# Editing a nanobody against a Levilactobacillus OB-fold protein

The nanobody covered a surface of strands and adjoining loops on an OB-fold protein from Levilactobacillus, where glycines and hydrophobic side chains lay beside a cluster of acidic residues. All structures and binding effects described here came from computation, not experiment.

Target sequence: MSLDDFIGNPERYEGKNIKTSGTVSYIQRESDNNTMDYVVLNNSDDSAATVTEIEVEDMHDNHITEGDNITVEGGGLTQTVKLHGKTLKSDIIVDSVIVN

Starting nanobody: QVKLEESGGGSVQTGGSLRLTCAASGRTSLIFRMGWFRQAPGKEREFVSGIKWFSGRTGYADSVKGRFTISRDNAKNTVDLQMNSLKPEDTAIYYCAAGSGAGLRDISARSEYWGQGTQVTVSS

Folding the sequences together gives this model.
Amino acid sequence: MSLDDFIGNPERYEGKNIKTSGTVSYIQRESDNNTMDYVVLNNSDDSAATVTEIEVEDMHDNHITEGDNITVEGGGLTQTVKLHGKTLKSDIIVDSVIVN
Amino acid sequence: QVKLEESGGGSVQTGGSLRLTCAASGRTSLIFRMGWFRQAPGKEREFVSGIKWFSGRTGYADSVKGRFTISRDNAKNTVDLQMNSLKPEDTAIYYCAAGSGAGLRDISARSEYWGQGTQVTVSS
């Protein structure tokens, strides 16, 4: 599905399986007490973004960094998260990820 | 608003098998991870096995790899833990856990839900 459809309609996809792609624009790496990172994905023209939550083993195994285009599969969630001066209103809890 | 109910615990001899089942009810749209933790007397609760709800990817503690198998049934909102080749060291209370965080080994880190626990006793 397109990232724009999810970002524009996050409540439609709550608890639903989502597979989509975007460009990593920001990573907030967590402290030793967490096993996941917040990863912000932008749509193709950088006009919209969502937060994703990716397990640190997947971040490491796939060498994910800012600027990468990635495909994620996981569950959709509506929530408000403030990261890096932006307010994001959708989230994907990622089950699997690949770098495109 | 998620309720977890475990079943299948009991007593077996070393080398025996048991199958645990955890059934989820309520607002199951909040379940992105499910799994099992265990706690022996005087020890900290430890991760046993978990499953990522949408992909079906699984994880296991090293002490149970090759002996335990986790599986899910999406239609029933259940997970099962098949425990084979049981050892006295597997004796513990086994807890089902579910949550919406991304970490498999710390399922309870966010929006945690826990069952009441089921006793597994492995005699020599």

Numbering is sequential along each chain, and residues belong to the nanobody unless marked as the target's. Each step edited the best design so far, called the reference.

## Step 1

R33I+K52R changed two basic residues. Arg33 had bonded to target Asp95 and the Val94 backbone, and Lys52 had formed salt bridges with target Glu55 and Asp58. Computed binding went down sharply. No reliable pose emerged, plausibly because isoleucine could replace neither of Arg33's bonds.

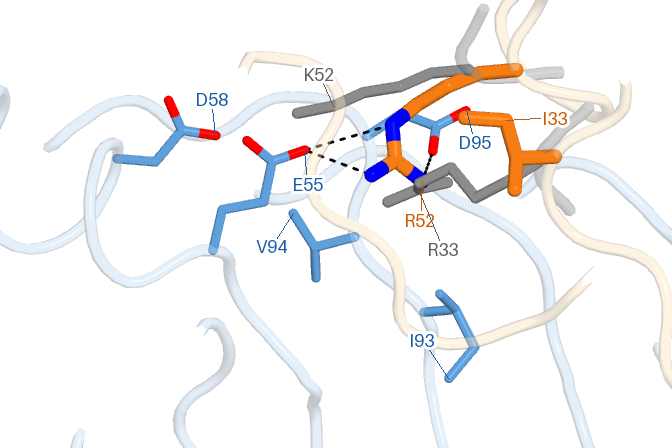
R33I and K52R near target Glu55, Asp58 and Asp95, with old side chains gray, new ones orange and target residues blue. Each close-up shows one of several predicted models, with close polar atoms joined by dashes; the text counts only contacts that most of the models share.

## Step 2

R33K+G103A+R110I altered Arg33 again, along with Gly103, which grazed target Thr35 and Glu55, and Arg110, which paired with target Glu53 and Asp91. The edits were predicted to destabilize the complex greatly. The nanobody could not be placed with confidence, perhaps owing to lost charge pairing.

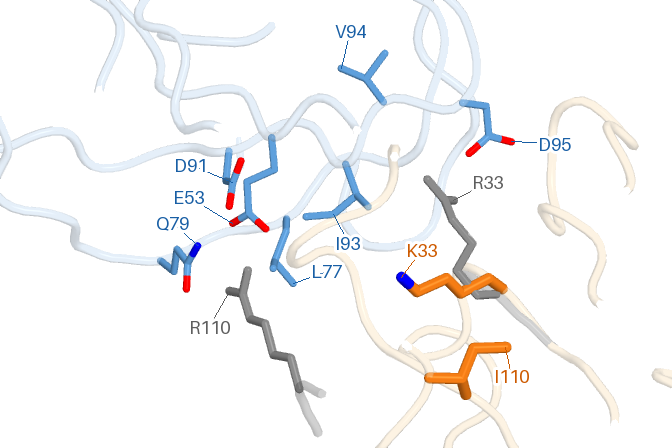
R33K and R110I, overlaid on the earlier pose, near target Glu53, Asp91 and Asp95.

## Step 3

S29F+A102P replaced Ser29, which brushed target Glu14 and Gly15, and Ala102, which rested against target Met36 and Glu53. The variant was inferior by the score. Phe29 gained nothing, Pro102 kept only target Met36, and Arg27 lost its salt bridge to target Glu14. Proline may have distorted CDR3, since Leu104's backbone bond to target Glu55 also disappeared.

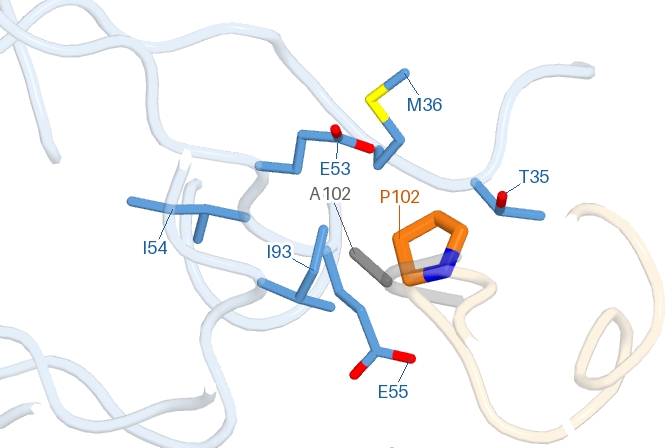
A102P beside target Met36, Glu53 and Glu55.

## Step 4

Before F54H+G101E+R110G, Phe54 lay across target Gly15, Lys16, Asn17, Gly74, Gly75 and Asp95, Gly101 skimmed target Ile93, and Arg110 held its salt bridges. The change was expected to reduce affinity severely. The pose was uncertain, but adding an acid and removing a base probably suited this acidic surface poorly.

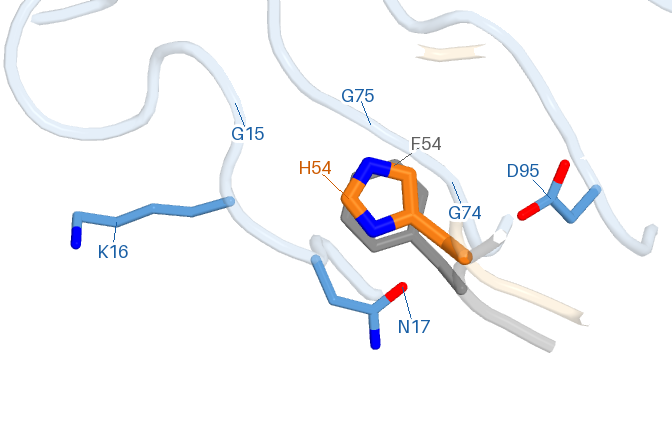
F54H near target Asn17, Gly74 and Gly75.

## Step 5

G103T+R110K enlarged the glycine near target Thr35 and shortened the base bridging target Glu53 and Asp91. Computed binding fell steeply. Thr103 met target Thr35, and Lys110 retained only target Glu53. Leu104 and Asp106 lost their hydrogen bonds to the target, suggesting a displaced loop.

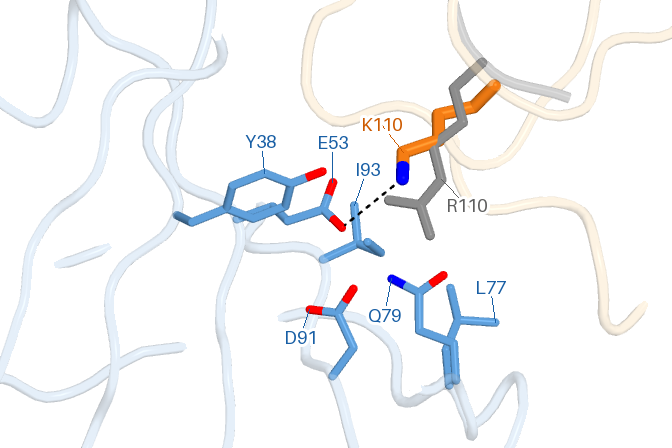
R110K near target Glu53 and Asp91.

## Step 6

F54N+A102F+G103K removed the ring covering target Gly74 and Gly75 and enlarged the small residues near target Met36 and Thr35. By the score, the result was far inferior. It had no dependable pose, so lost ring packing and a crowded CDR3 were only possible explanations.

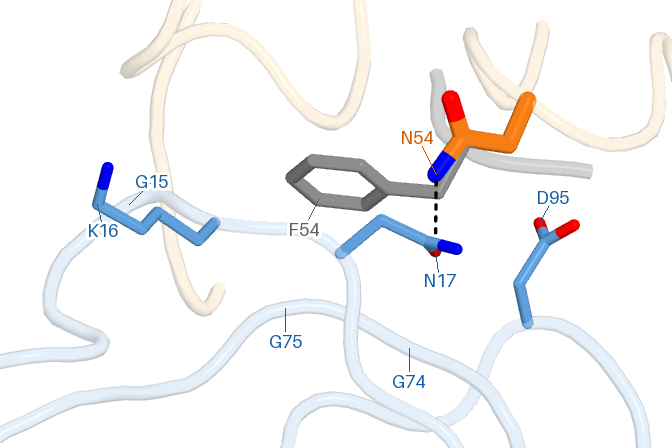
F54N beside target Asn17, Gly74 and Asp95.

## Step 7

R33I+R105Y exchanged the partner of target Val94 and Asp95, plus an arginine with no lasting contact. Strong destabilization of the complex was predicted. As in step 1, the pose was unresolved, which cast suspicion on the shared R33I without isolating it.

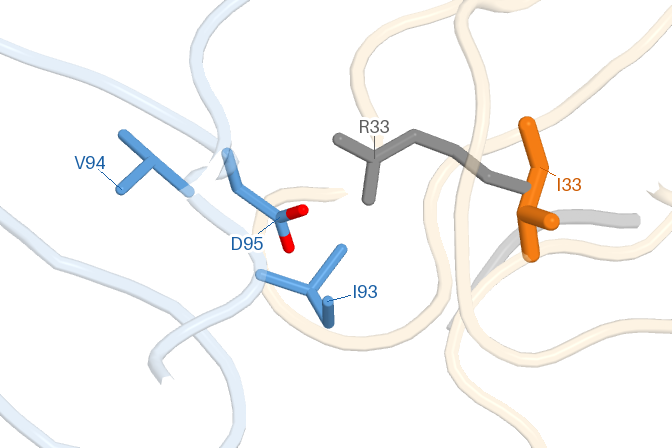
R33I near target Ile93, Val94 and Asp95.

## Step 8

F54W+R110E enlarged the ring over the target's glycines and reversed the charge facing target Glu53 and Asp91. Expected affinity was greatly reduced. No trustworthy pose remained, and repulsion between Glu110 and those acids was a likely contributor.

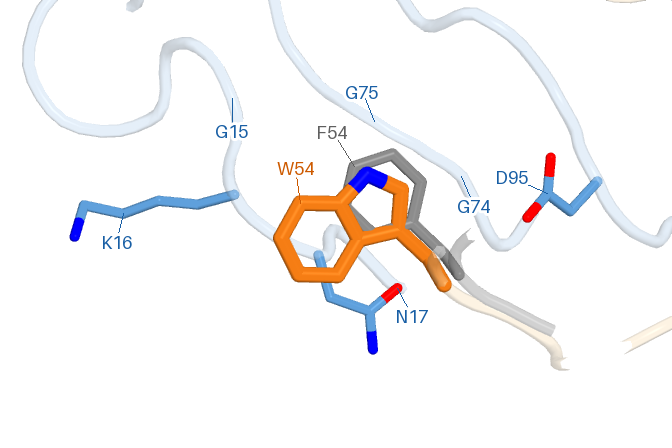
F54W near target Gly15, Gly74 and Gly75.

## Step 9

A102G+A109G+E112G removed three CDR3 side chains, of which only Ala102 steadily touched the target, at Met36 and Glu53. Computed binding went up, and this variant became the reference.

Gly102 merely brushed target Asn33 and Met36. Leu30 replaced Arg27 against target Glu14, and Lys52 bonded to the backbone of target Asp95, while Phe54 left target Gly15 and Asp106 lost its bond to target Thr35. The glycines may have let the loop settle differently, and removing Glu112 may have eased repulsion from the acidic target.

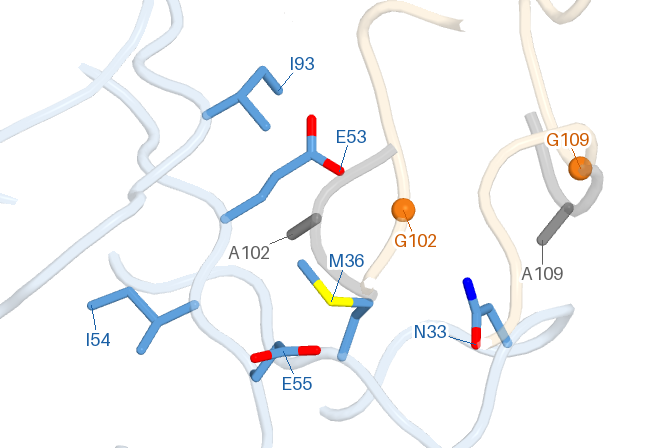
A102G and A109G, with target Asn33, Met36 and Glu53.

## Step 10

G102Q+G103L added side chains to glycines lying lightly against target Asn33, Met36 and Glu55. The pair was predicted to destabilize the complex markedly. Gln102 only grazed target Thr35 and Met36, Leu103 found no steady partner, and Leu104 lost its backbone bond to target Glu55. This turn apparently needed small or flexible residues.

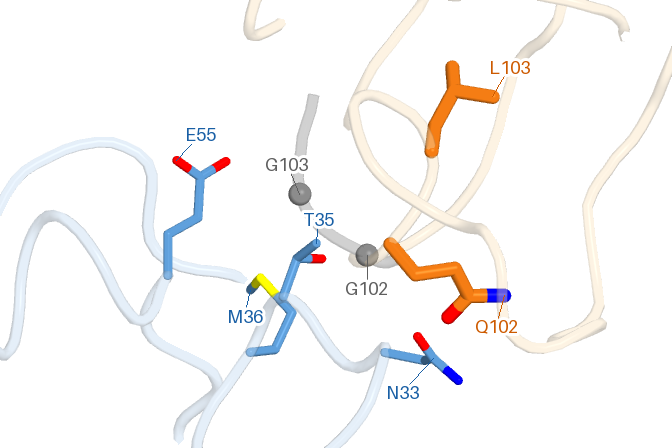
G102Q and G103L near target Thr35, Met36 and Glu55.

## Step 11

R33K+R110K preserved the charges facing target Asp95 and Glu53, respectively. Computed binding dropped far below the reference. Lys33 made no stable contact, and Lys110 switched to target Asp32. Charge alone seemed insufficient, as lysine lacks arginine's reach and its broad hydrogen-bonding group.

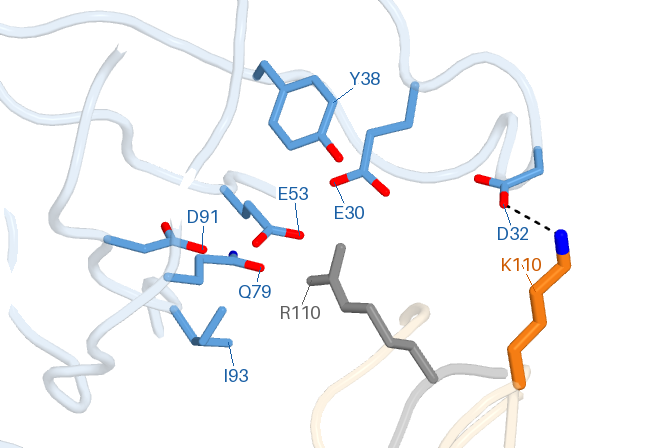
R110K among target Asp32, Glu53 and Asp91.

## Step 12

I107L+S108P changed two CDR3 residues without persistent target contacts. The edits were expected to enhance affinity and were carried forward. Neither new residue engaged the target. Asp106 regained its bond to target Thr35, but Lys52 lost its bond to the target Asp95 backbone, Leu104 its bond to target Glu55, and Arg110 its bridge to target Glu53. These contacts did not explain the gain, though proline may have stiffened a useful loop shape.

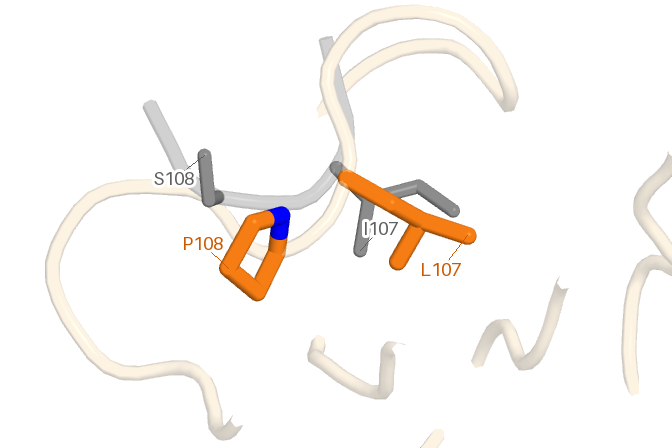
I107L and S108P, with no target residue close enough to show.

## Step 13

F54N+S100I replaced the ring on target Lys16, Asn17, Gly74 and Gly75, and a serine skimming target Ile93. This design was much inferior by the score. Ile100 pressed against target Ile93, but Asn54 lost target Lys16 and Gly75, and Phe32 lost target Leu77. The new packing probably could not repay those losses.

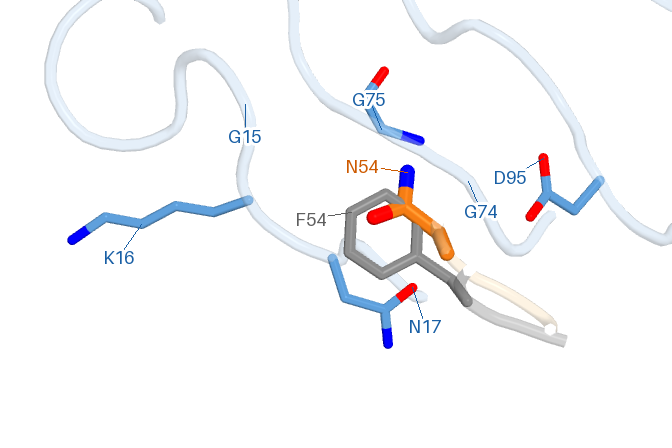
F54N near target Lys16, Asn17, Gly74 and Gly75.

## Step 14

S29Y+L30M edited CDR1, where Ser29 grazed target Gly15 and Leu30 leaned on target Glu14. Computed binding went down. Tyr29 made only glancing contacts, while Met30 kept target Glu14 and added target Leu77. The contacts offered no clear reason for the decline.

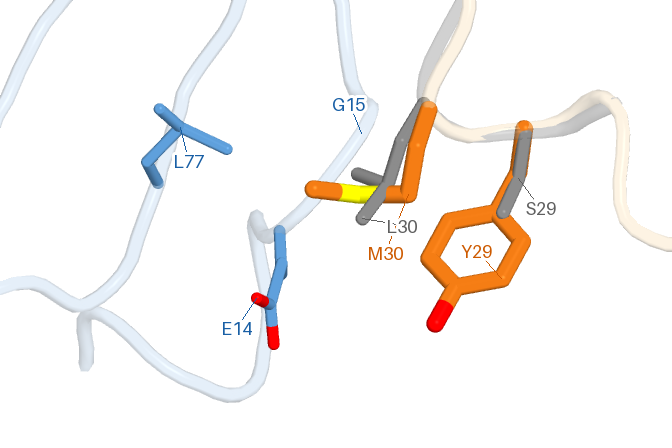
S29Y and L30M beside target Glu14, Gly15 and Leu77.

## Step 15

S100T+S111G replaced one serine that scarcely reached target Ile93 and another with no steady partner. The pair was predicted to stabilize the complex and entered the reference. Thr100 settled against target Leu77, while Gly111 stayed out of contact. Threonine's extra methyl group plausibly suited this hydrophobic spot, although either edit could have helped.

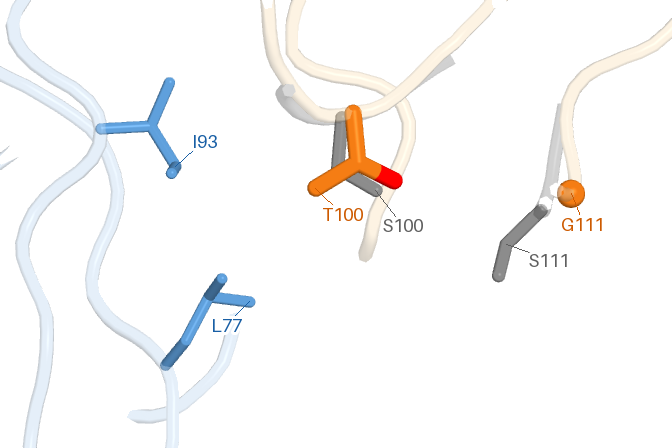
S100T and S111G, with target Leu77 and Ile93.

## Step 16

F54Y+S55R altered the ring over the target's glycines and its neighbor, both backbone-bonded to target Asp95. The change was expected to reduce affinity. Both bonds survived, Tyr54 added one to the target Gly15 backbone, and Arg55 paired with target Glu73. The contacts did not explain the loss, although stripping water from polar groups can cost more than new bonds return.

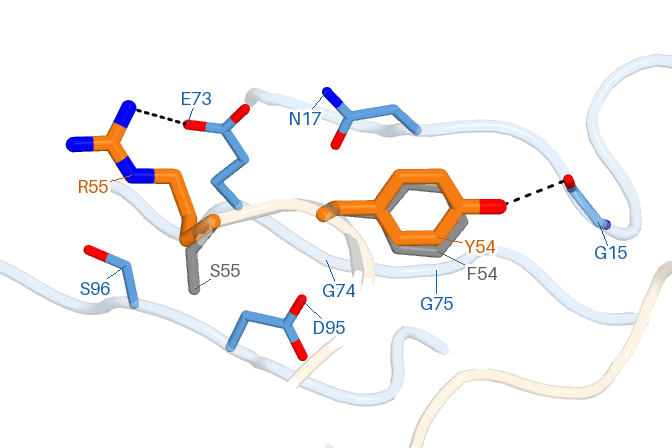
F54Y and S55R near target Gly15, Glu73 and Asp95.

## Step 17

Before F32W+K52H, Phe32 nestled among target Gly15, Gly75, Leu77 and Ile93, and Lys52 paired with target Glu55. Computed binding went down substantially. Trp32 added target Gly76, but Leu30 and Thr100 lost their packing, suggesting crowding. His52 offered target Glu55 only a hydrogen bond, and Arg57 took over the salt bridge.

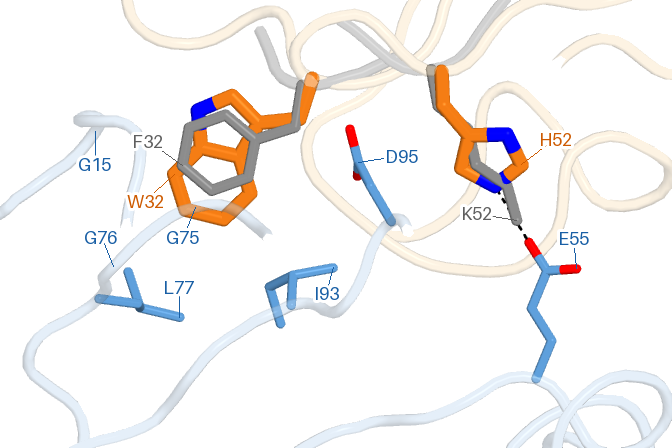
F32W and K52H near target Glu55, Gly76 and Leu77.

## Step 18

K52H+W53R+G102L changed the lysine paired with target Glu55, a tryptophan brushing target Asp95, and a glycine grazing target Met36 and Glu55. The variant proved far inferior by the score. His52 again traded a salt bridge for a hydrogen bond, Arg53 gained nothing, and Leu102 met target Asn33. Losing lysine's charge, adding bulk at 102, or both may have been responsible.

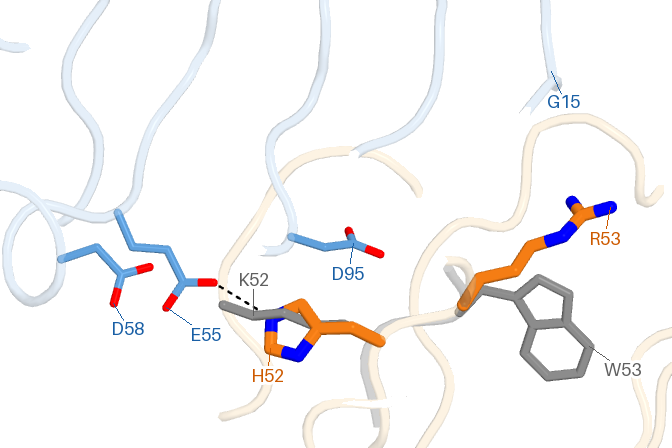
K52H and W53R near target Glu55, Asp58 and Asp95.

## Step 19

F32R+R33W+S55R replaced the ring on target Leu77 and Ile93 and two partners of target Asp95. The complex was predicted to be heavily destabilized. No convincing pose was found, probably because a charge now faced hydrophobic residues and a bulky ring faced an acid.

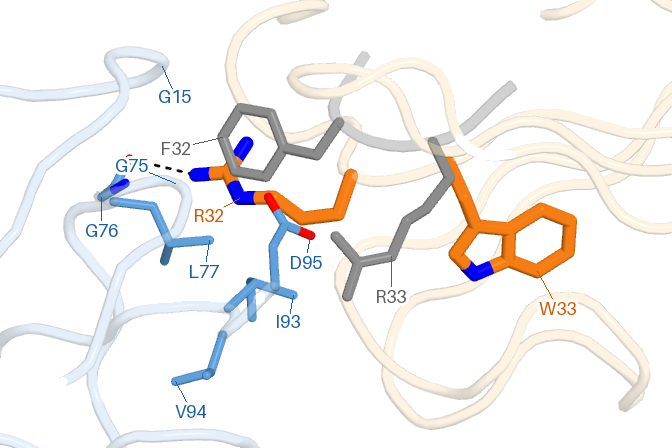
F32R and R33W near target Leu77, Ile93 and Asp95.

## The final design and what the target favored

The best design was the reference from step 15, carrying S100T+A102G+I107L+S108P+A109G+S111G+E112G, all in CDR3. Its computed binding was far above that of the starting nanobody.

Final sequence: QVKLEESGGGSVQTGGSLRLTCAASGRTSLIFRMGWFRQAPGKEREFVSGIKWFSGRTGYADSVKGRFTISRDNAKNTVDLQMNSLKPEDTAIYYCAAGTGGGLRDLPGRGGYWGQGTQVTVSS

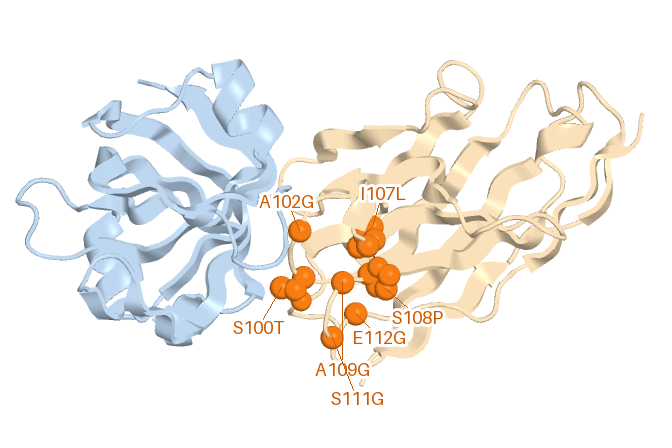
The final complex, with the target pale blue, the nanobody pale orange and altered side chains as orange spheres.

Because edits always came in groups, preferences at single positions remained inferences. The predictions favored phenylalanines at 32 and 54 over the target's glycine-rich patch, where a flat ring could approach the backbone. They also favored Arg33, Lys52 and Arg57 opposite target Asp95, Glu55 and Asp58, with Ser55 backbone-bonded to target Asp95. Around this core, Leu30 met target Glu14, Thr100 met target Leu77, and Asp106 bonded to target Thr35.

Within CDR3, the predictions favored glycines at 102 and 103 and reshaping of residues that made little direct contact. They disfavored designs that resized the phenylalanines or made them polar, replaced Arg33, Lys52 or Arg110 even with another base, or added bulk at 29, 55, 102 or 103.